The target was a MerR-family DNA-binding transcriptional regulator from Comamonadaceae: MRIGELARRTGTTPKALRLYEARGLLGTVARAGSYRQYGEQDVVQVQLIRQAQALGFRLSQLDGLNALHTPAGWTHIATLVATRRAAVARELERLQALAHELATLEAQLHTCDSHPLHLPCAA

The starting binder was a nanobody (VHH): QVQLQESGGGLVQPGGSLRLSCAASGLTRSPGAMGWFRQAPGKEREFVAMIIWIFGITDYADSVKGRFTISRDNGKNTVYLQMDSLKPEDTAVYYCAAARYWNRLFRGLGSYDSWGQGTQVTVSS

Structure prediction before any mutation:
């Protein structure tokens, strides 16, 4: 298939596909004469790249996607995913603590006098 | 040793539905990919669908697109094939396959390390 069809099938653009190729993320792209020929393996590869980007990875972090058929490439991607998950878990903990602090403050404001947002109370 | 156990095959009328399951055991970690192949009498085993474990990316043979859906259960190393709008030409033995690592040649039989014994699906009036 041609670049336009690959873009349509993967919900991307020819510009994005050329960027992926320039970064070496599509592997070796076959040619018929002077123009690129893509196959079903390229559809799956582009979907992998797009899913990784949706999870917050930069293109510069995705070199391992071409090597998923090897233990080293698999381990590299697994490490990136684990690191990202740990970072998200830490942010979730921070936001949960913040939400708790705000709930406490809101309760304090409601138990004071009739004035909204009156802090500190009777102190 | 990895073992794959298919279930859910049977006899169904044209237009009907079946759901196949394949449970993988003996894995020390999640597979790289799992998929389904089928073999009709007198024909070569052919690709049906696969799923890449890392992101849940799927691919389907053209003959089943829009009718079959592959899905997975991460916690159980299990894949499912929901087969809707079944046709007589879908009659085959369906084989589950697993690969330790995903390979870009995923429609080829050689990209898979482990195979189930198969489950019969028969679509007839």
């Amino acid at each position: 298939m041609r670049i336009g069809e690959l873009a349509r099938r993967t919900g991307t653009t020819p510009k994005a596909l050329r960027l992926y190729e320039a970064r070496g993320l599509l592997g070796t792209v076959a040619r018929a004469g002077s123009y690129r020929q893509y196959g079903e393996q390229d559809v799956v590869q582009v979907q992998l790249i797009r899913q990784a980007q949706a999870l917050g990875f930069r293109l510069s972090q995705l070199d391992g996607l071409n090597a998923l058929h090897t233990p080293a490439g698999w381990t590299h991607i697994a490490t990136l995913v684990a690191t990202r998950r740990a970072a998200v878990a830490r942010e979730l903990e921070r936001l949960q603590a913040l939400a708790h602090e705000l709930a406490t403050l809101e309760a304090q404001l409601h138990t004071c006098d009739s004035h909204p947002l009156h802090l500190p109370c009777a102190a | 040793q990895v073992q794959l156990q298919e279930s859910g095959g049977g006899l169904v009328q044209p237009g009907g539905s079946l759901r196949l399951s394949c449970a993988a055991s003996g894995l020390t970690r999640s597979p790289g990919a799992m998929g389904w192949f089928r073999q009709a009498p007198g024909k070569e085993r052919e690709f049906v669908a696969m799923i890449i474990w890392i992101f849940g990316i799927t691919d389907y043979a053209d003959s089943v697109k829009g009718r079959f859906t592959i899905s997975r259960d991460n916690g159980k190393n299990t894949v499912y094939l929901q087969m809707d709008s079944l046709k007589p030409e879908d009659t085959a033995v369906y084989y589950c396959a697993a690969a330790r690592y995903w390979n870009r040649l995923f429609r080829g039989l050689g990209s898979y390390d482990s195979w189930g014994q198969g489950t019969q699906v028969t679509v007839s009036s």

The site was largely helical. The binder's CDR2 lay against a mostly hydrophobic patch around target Leu48, while CDR3 reached from the polar Glu40, Gln41 and Asp42 to the Leu68–Pro71 loop and Trp74. Residues are numbered sequentially along each chain, not by an antibody scheme. All structures and binding effects described here were computed, and none was measured.

## Mutant 1: F55Y+Y101H

F55Y+Y101H was predicted to weaken binding greatly. Binder Phe55 had packed against target Leu48, Gln51, Ala52 and Leu55, and binder Tyr101 against target His69, Thr70, Pro71 and Trp74. The mutant could not be placed reliably on the target. An added hydroxyl at 55 or a smaller, polar ring at 101 may have suited these surfaces poorly.

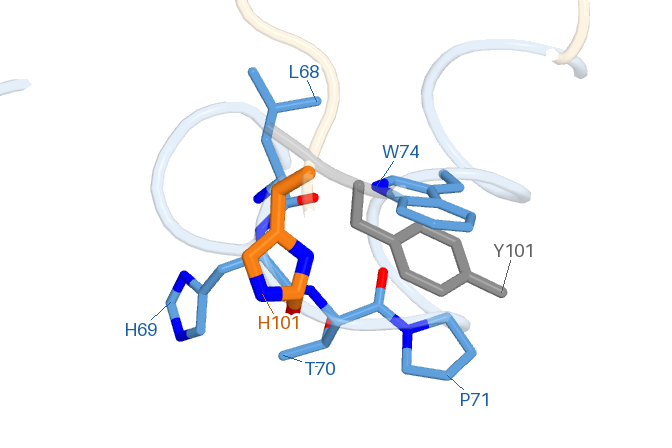
Y101H is shown near target His69, Pro71 and Trp74, with the old side chain gray, the new one orange and target residues blue. Here and below, any dashes link polar atoms that lie close in one sampled model; the discussion ignores those that don't recur across predictions.

## Mutant 2: G32A+R104P

G32A+R104P ranked worse than the starting design and gave no dependable pose. Gly32 in CDR1 had only grazed target Trp74, whereas binder Arg104 had formed a salt bridge with target Asp42, hydrogen-bonded to the Leu26 backbone and packed on Gln41. Proline cannot supply those polar interactions and may distort CDR3, although its effect was not isolated.

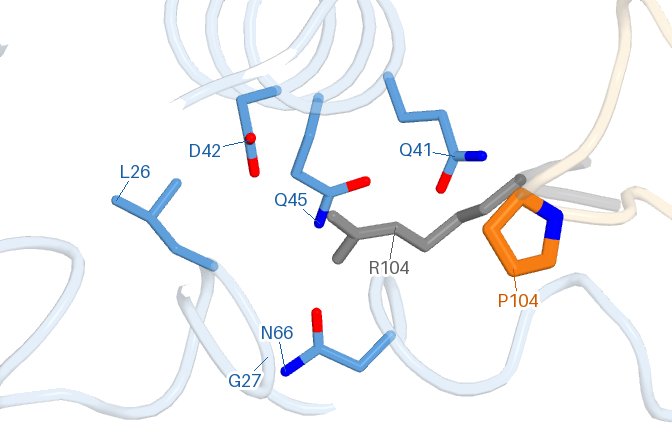
R104P is shown near target Leu26, Gln41 and Asp42.

## Mutant 3: I54L+F55K

I54L+F55K was predicted to diminish binding sharply, leaving the binding mode uncertain. Binder Ile54 had rested on target Ile77. Leucine there was conservative, so the likelier cause was the lysine, which replaced Phe55 with a charge facing target Leu48 and Leu55.

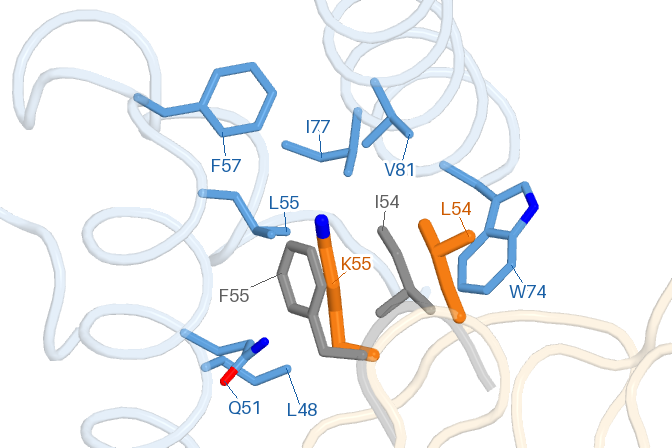
I54L+F55K, laid onto the earlier design's pose, is shown near target Leu48, Leu55 and Ile77.

## Mutant 4: R29Y+W102Q+R104S

R29Y+W102Q+R104S was predicted to bind worse, and no reliable complex emerged. Arg29 in CDR1 had contacted target Trp74. Binder Trp102 had covered target Val44, Leu48 and Leu68, with a main-chain hydrogen bond to His69. Losing that ring or the charge of binder Arg104 could account for the result.

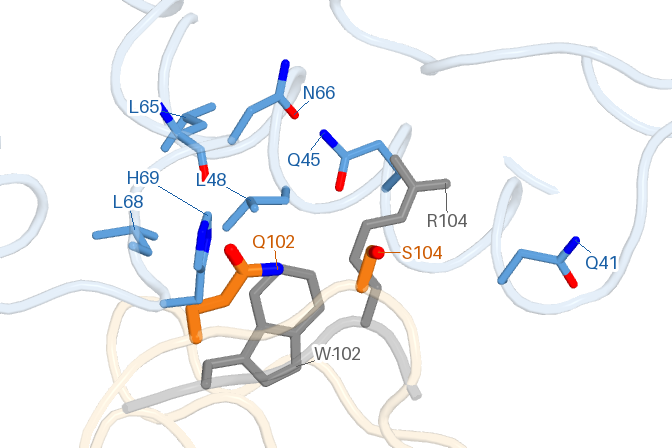
W102Q+R104S is shown near target Gln41, Leu48 and Leu68.

## Mutant 5: I52G

I52G left predicted binding about unchanged and was not kept. Binder position 52 lost its packing on target Leu48, and binder Phe106 lost target Gln41. Meanwhile, binder Ile54, Asn103 and Leu105 gained contacts with target Leu68, His69 and Gln41, respectively, which may have compensated.

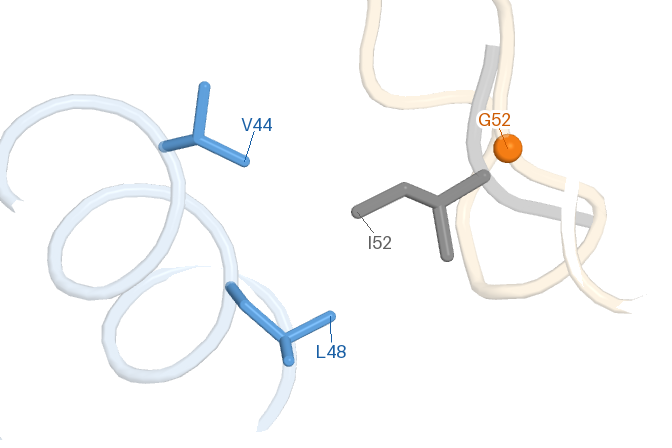
I52G is shown near target Val44 and Leu48.

## Mutant 6: I52P+I54L

With I52P+I54L the modelled interface deteriorated, and the pose became uncertain. The original isoleucines had contacted target Leu48 and Ile77. Because glycine had been tolerated at 52, a proline constraint on the CDR2 backbone was more plausible than simple loss of packing, though Leu54 could have contributed.

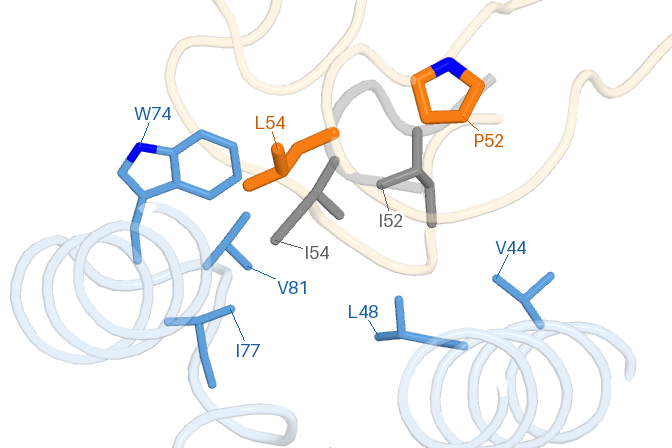
I52P+I54L is shown near target Leu48, Trp74 and Ile77.

## Mutant 7: F106Y

F106Y was predicted to boost binding and became the running best. Both rings packed on target Gln41 and Val44, so the contacts did not explain the gain. A hydroxyl may suit this polar edge of the site.

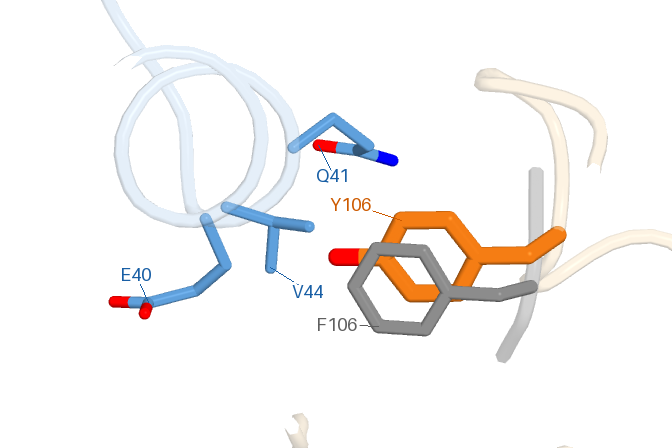
F106Y is shown near target Glu40, Gln41 and Val44.

## Mutant 8: Y106I

Y106I ranked worse than the running best. Isoleucine kept target Val44 but lost Gln41, and binder Ile54 lost a contact with target Trp74. A new salt bridge between binder Arg107 and target Glu40 apparently did not make up for the missing ring.

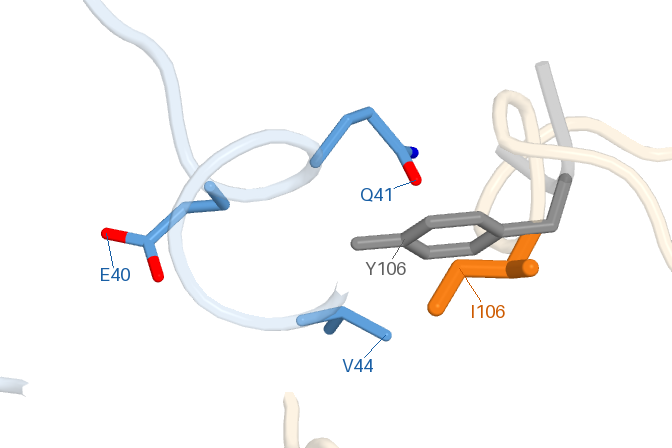
Y106I is shown near target Glu40, Gln41 and Val44.

## Mutant 9: W102Y+S111A

W102Y+S111A improved the modelled interface, and both mutations were carried forward. Binder Tyr102 retained packing on target Leu68 and the main-chain bond to His69, but gave up Val44 and Leu48. Binder position 111 made no persistent target contact as either serine or alanine. The contacts therefore left the improvement unexplained.

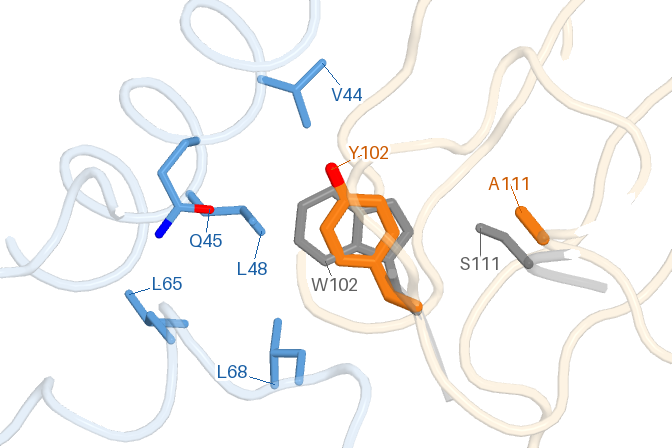
W102Y+S111A is shown with target Val44, Leu48 and Leu68.

## Mutant 10: I54L+D59N+Y101F

I54L+D59N+Y101F was predicted to strengthen binding and became the new running best. Binder Leu54 kept target Ile77 and exchanged Trp74 for Leu48 and Leu68. Binder Asn59 still packed on target Val44, but hydrogen-bonded to Glu40 where aspartate had placed a like charge. Binder Phe101 retained the tyrosine's contacts. Relieved repulsion and altered hydrophobic packing were both plausible contributors, but no mutation was tested alone.

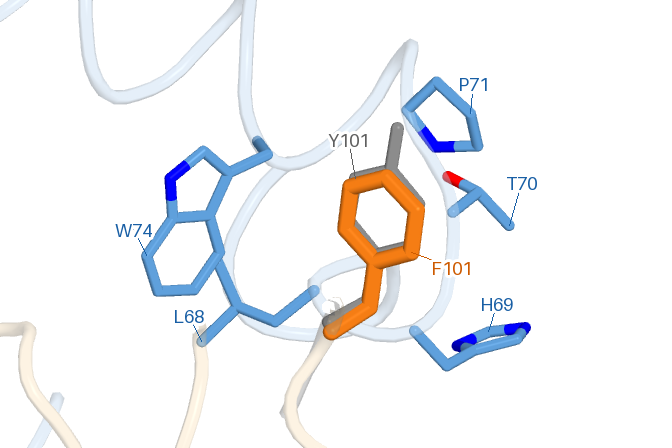
Y101F is shown near target His69, Thr70, Pro71 and Trp74.

## Mutant 11: F55I+Y102H

F55I+Y102H was predicted to bind far worse. Binder Ile55 reached only target Leu48, losing Gln51, Ala52 and Leu55. Binder His102 kept the main-chain bond to target His69 but lost the tyrosine's packing and main-chain bond with Leu68. Binder Leu54 also lost its packing, suggesting that the smaller side chains loosened the hydrophobic center of the interface.

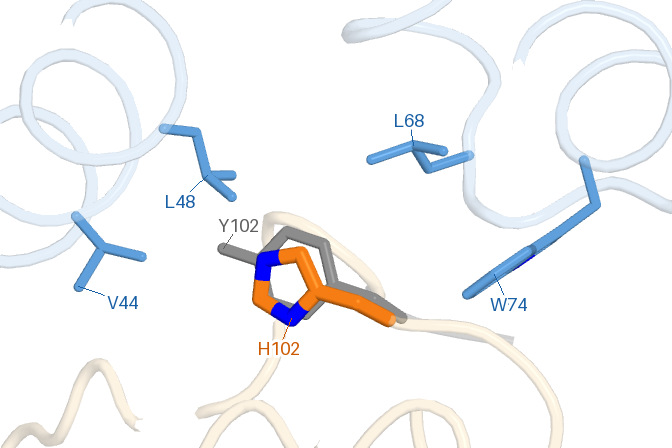
Y102H is shown near target Val44, Leu48, Leu68 and Trp74.

## Mutant 12: F101Y+Y102W

F101Y+Y102W, which restored the starting residues at both positions, diminished predicted binding. Contacts at binder position 101 were unchanged. Binder Trp102 regained target Val44 and Leu48 but lacked the main-chain bond to Leu68 that Tyr102 made in the running best. Fit against the target loop may have mattered more than broader packing.

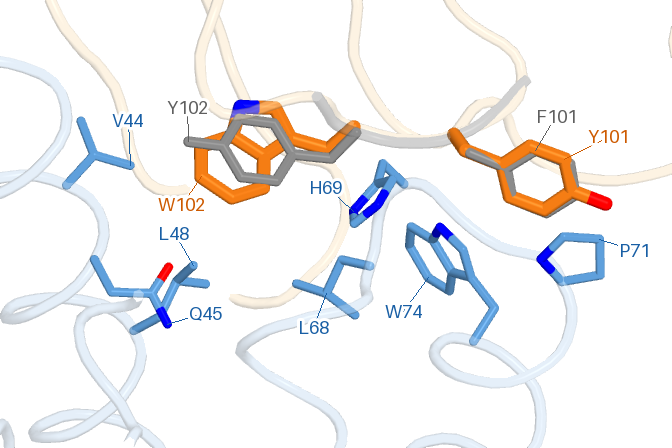
F101Y+Y102W is shown near target Leu48, Leu68, His69 and Trp74.

## Mutant 13: I52L+R107E

I52L+R107E ranked about level with the running best and was not adopted. Binder Leu52 packed on target Leu48 as isoleucine had, while binder Glu107 lost the arginine's contact with target Glu40. Tolerance of this charge reversal suggested that position 107 was peripheral.

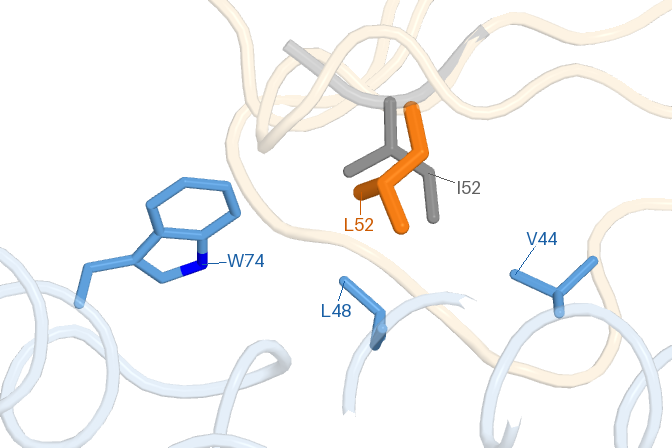
I52L is shown near target Val44, Leu48 and Trp74.

## Mutant 14: Y106V

Y106V was predicted to weaken binding. Valine still packed on target Gln41 and Val44 but lost the hydrogen bond that binder Tyr106 now made to the target Glu40 backbone. Binder Arg107 replaced framework Lys65 as the salt-bridge partner of Glu40, and binder Ile52 shifted from target Leu48 to Val44. As with isoleucine, a branched aliphatic residue seemed a poor substitute for tyrosine.

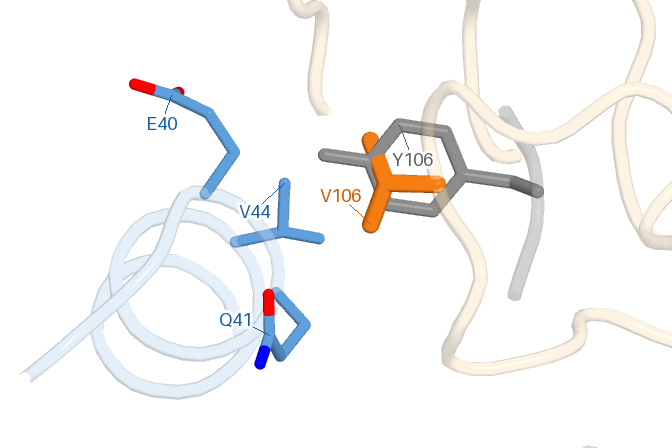
Y106V is shown near target Glu40, Gln41 and Val44.

## Mutant 15: R104K+Y106R

The modelled interface deteriorated severely with R104K+Y106R. Binder Lys104 preserved the salt bridge to target Asp42 and added hydrogen bonds to the Leu26 and Thr28 backbones. Binder Arg106, however, made no lasting target contact, and binder Lys65 and Arg107 lost their interactions with target Glu40. Removal of Tyr106 was the likelier cause, although the mutations were not separated.

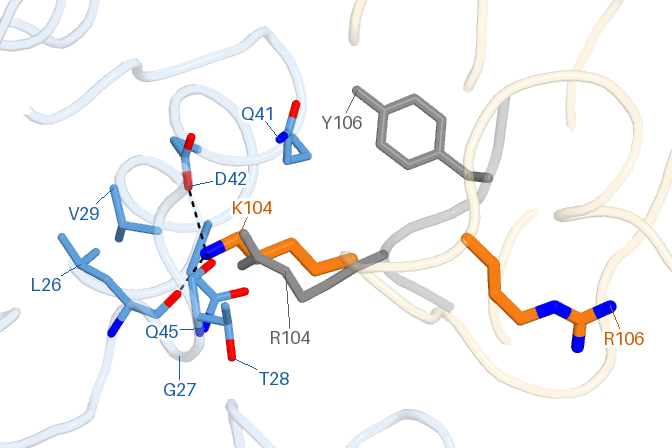
R104K+Y106R is shown near target Leu26, Thr28, Gln41 and Asp42.

## Final design and preferences of the site

The best design overall was mutant 10, which carried I54L+D59N+Y101F+W102Y+F106Y+S111A relative to the start. It ranked far better than the starting design, and its interface was predicted with confidence.

Final sequence: QVQLQESGGGLVQPGGSLRLSCAASGLTRSPGAMGWFRQAPGKEREFVAMIIWLFGITNYADSVKGRFTISRDNGKNTVYLQMDSLKPEDTAVYYCAAARFYNRLYRGLGAYDSWGQGTQVTVSS

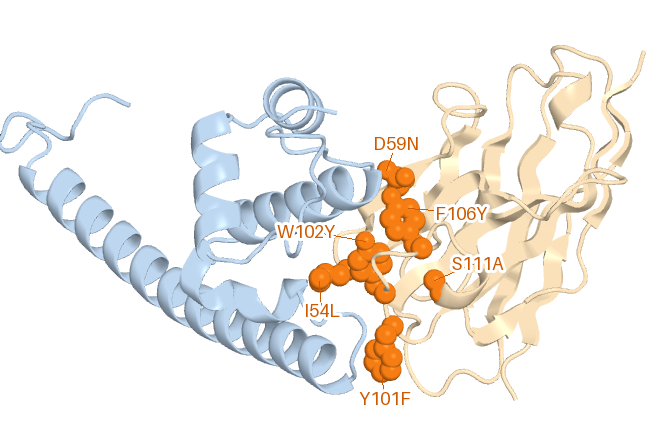
The final complex is shown with the target pale blue, the binder pale orange and the side chains that differ from the start as orange spheres.

The predictions favored a hydrophobic, largely aromatic binding face. Binder Phe55 covered the target helix from Leu48 to Leu55, with Leu54 and Ile57 packing alongside, while Phe101 and Tyr102 engaged the Leu68–Trp74 segment. At the polar edge, the favored arrangement was Tyr106 over target Gln41 and Val44, a positive residue at 104 facing target Asp42, and neutral Asn59 beside target Glu40. Only the preference at 106 was established by single mutations, and positions 52 and 107 appeared more permissive.

The predictions argued against branched aliphatic residues at 106 and, on evidence from combined mutations, against arginine there, replacement of Phe55, polar substitutes such as histidine at 101 or 102, proline at 52 or 104, and loss of the charge at 104.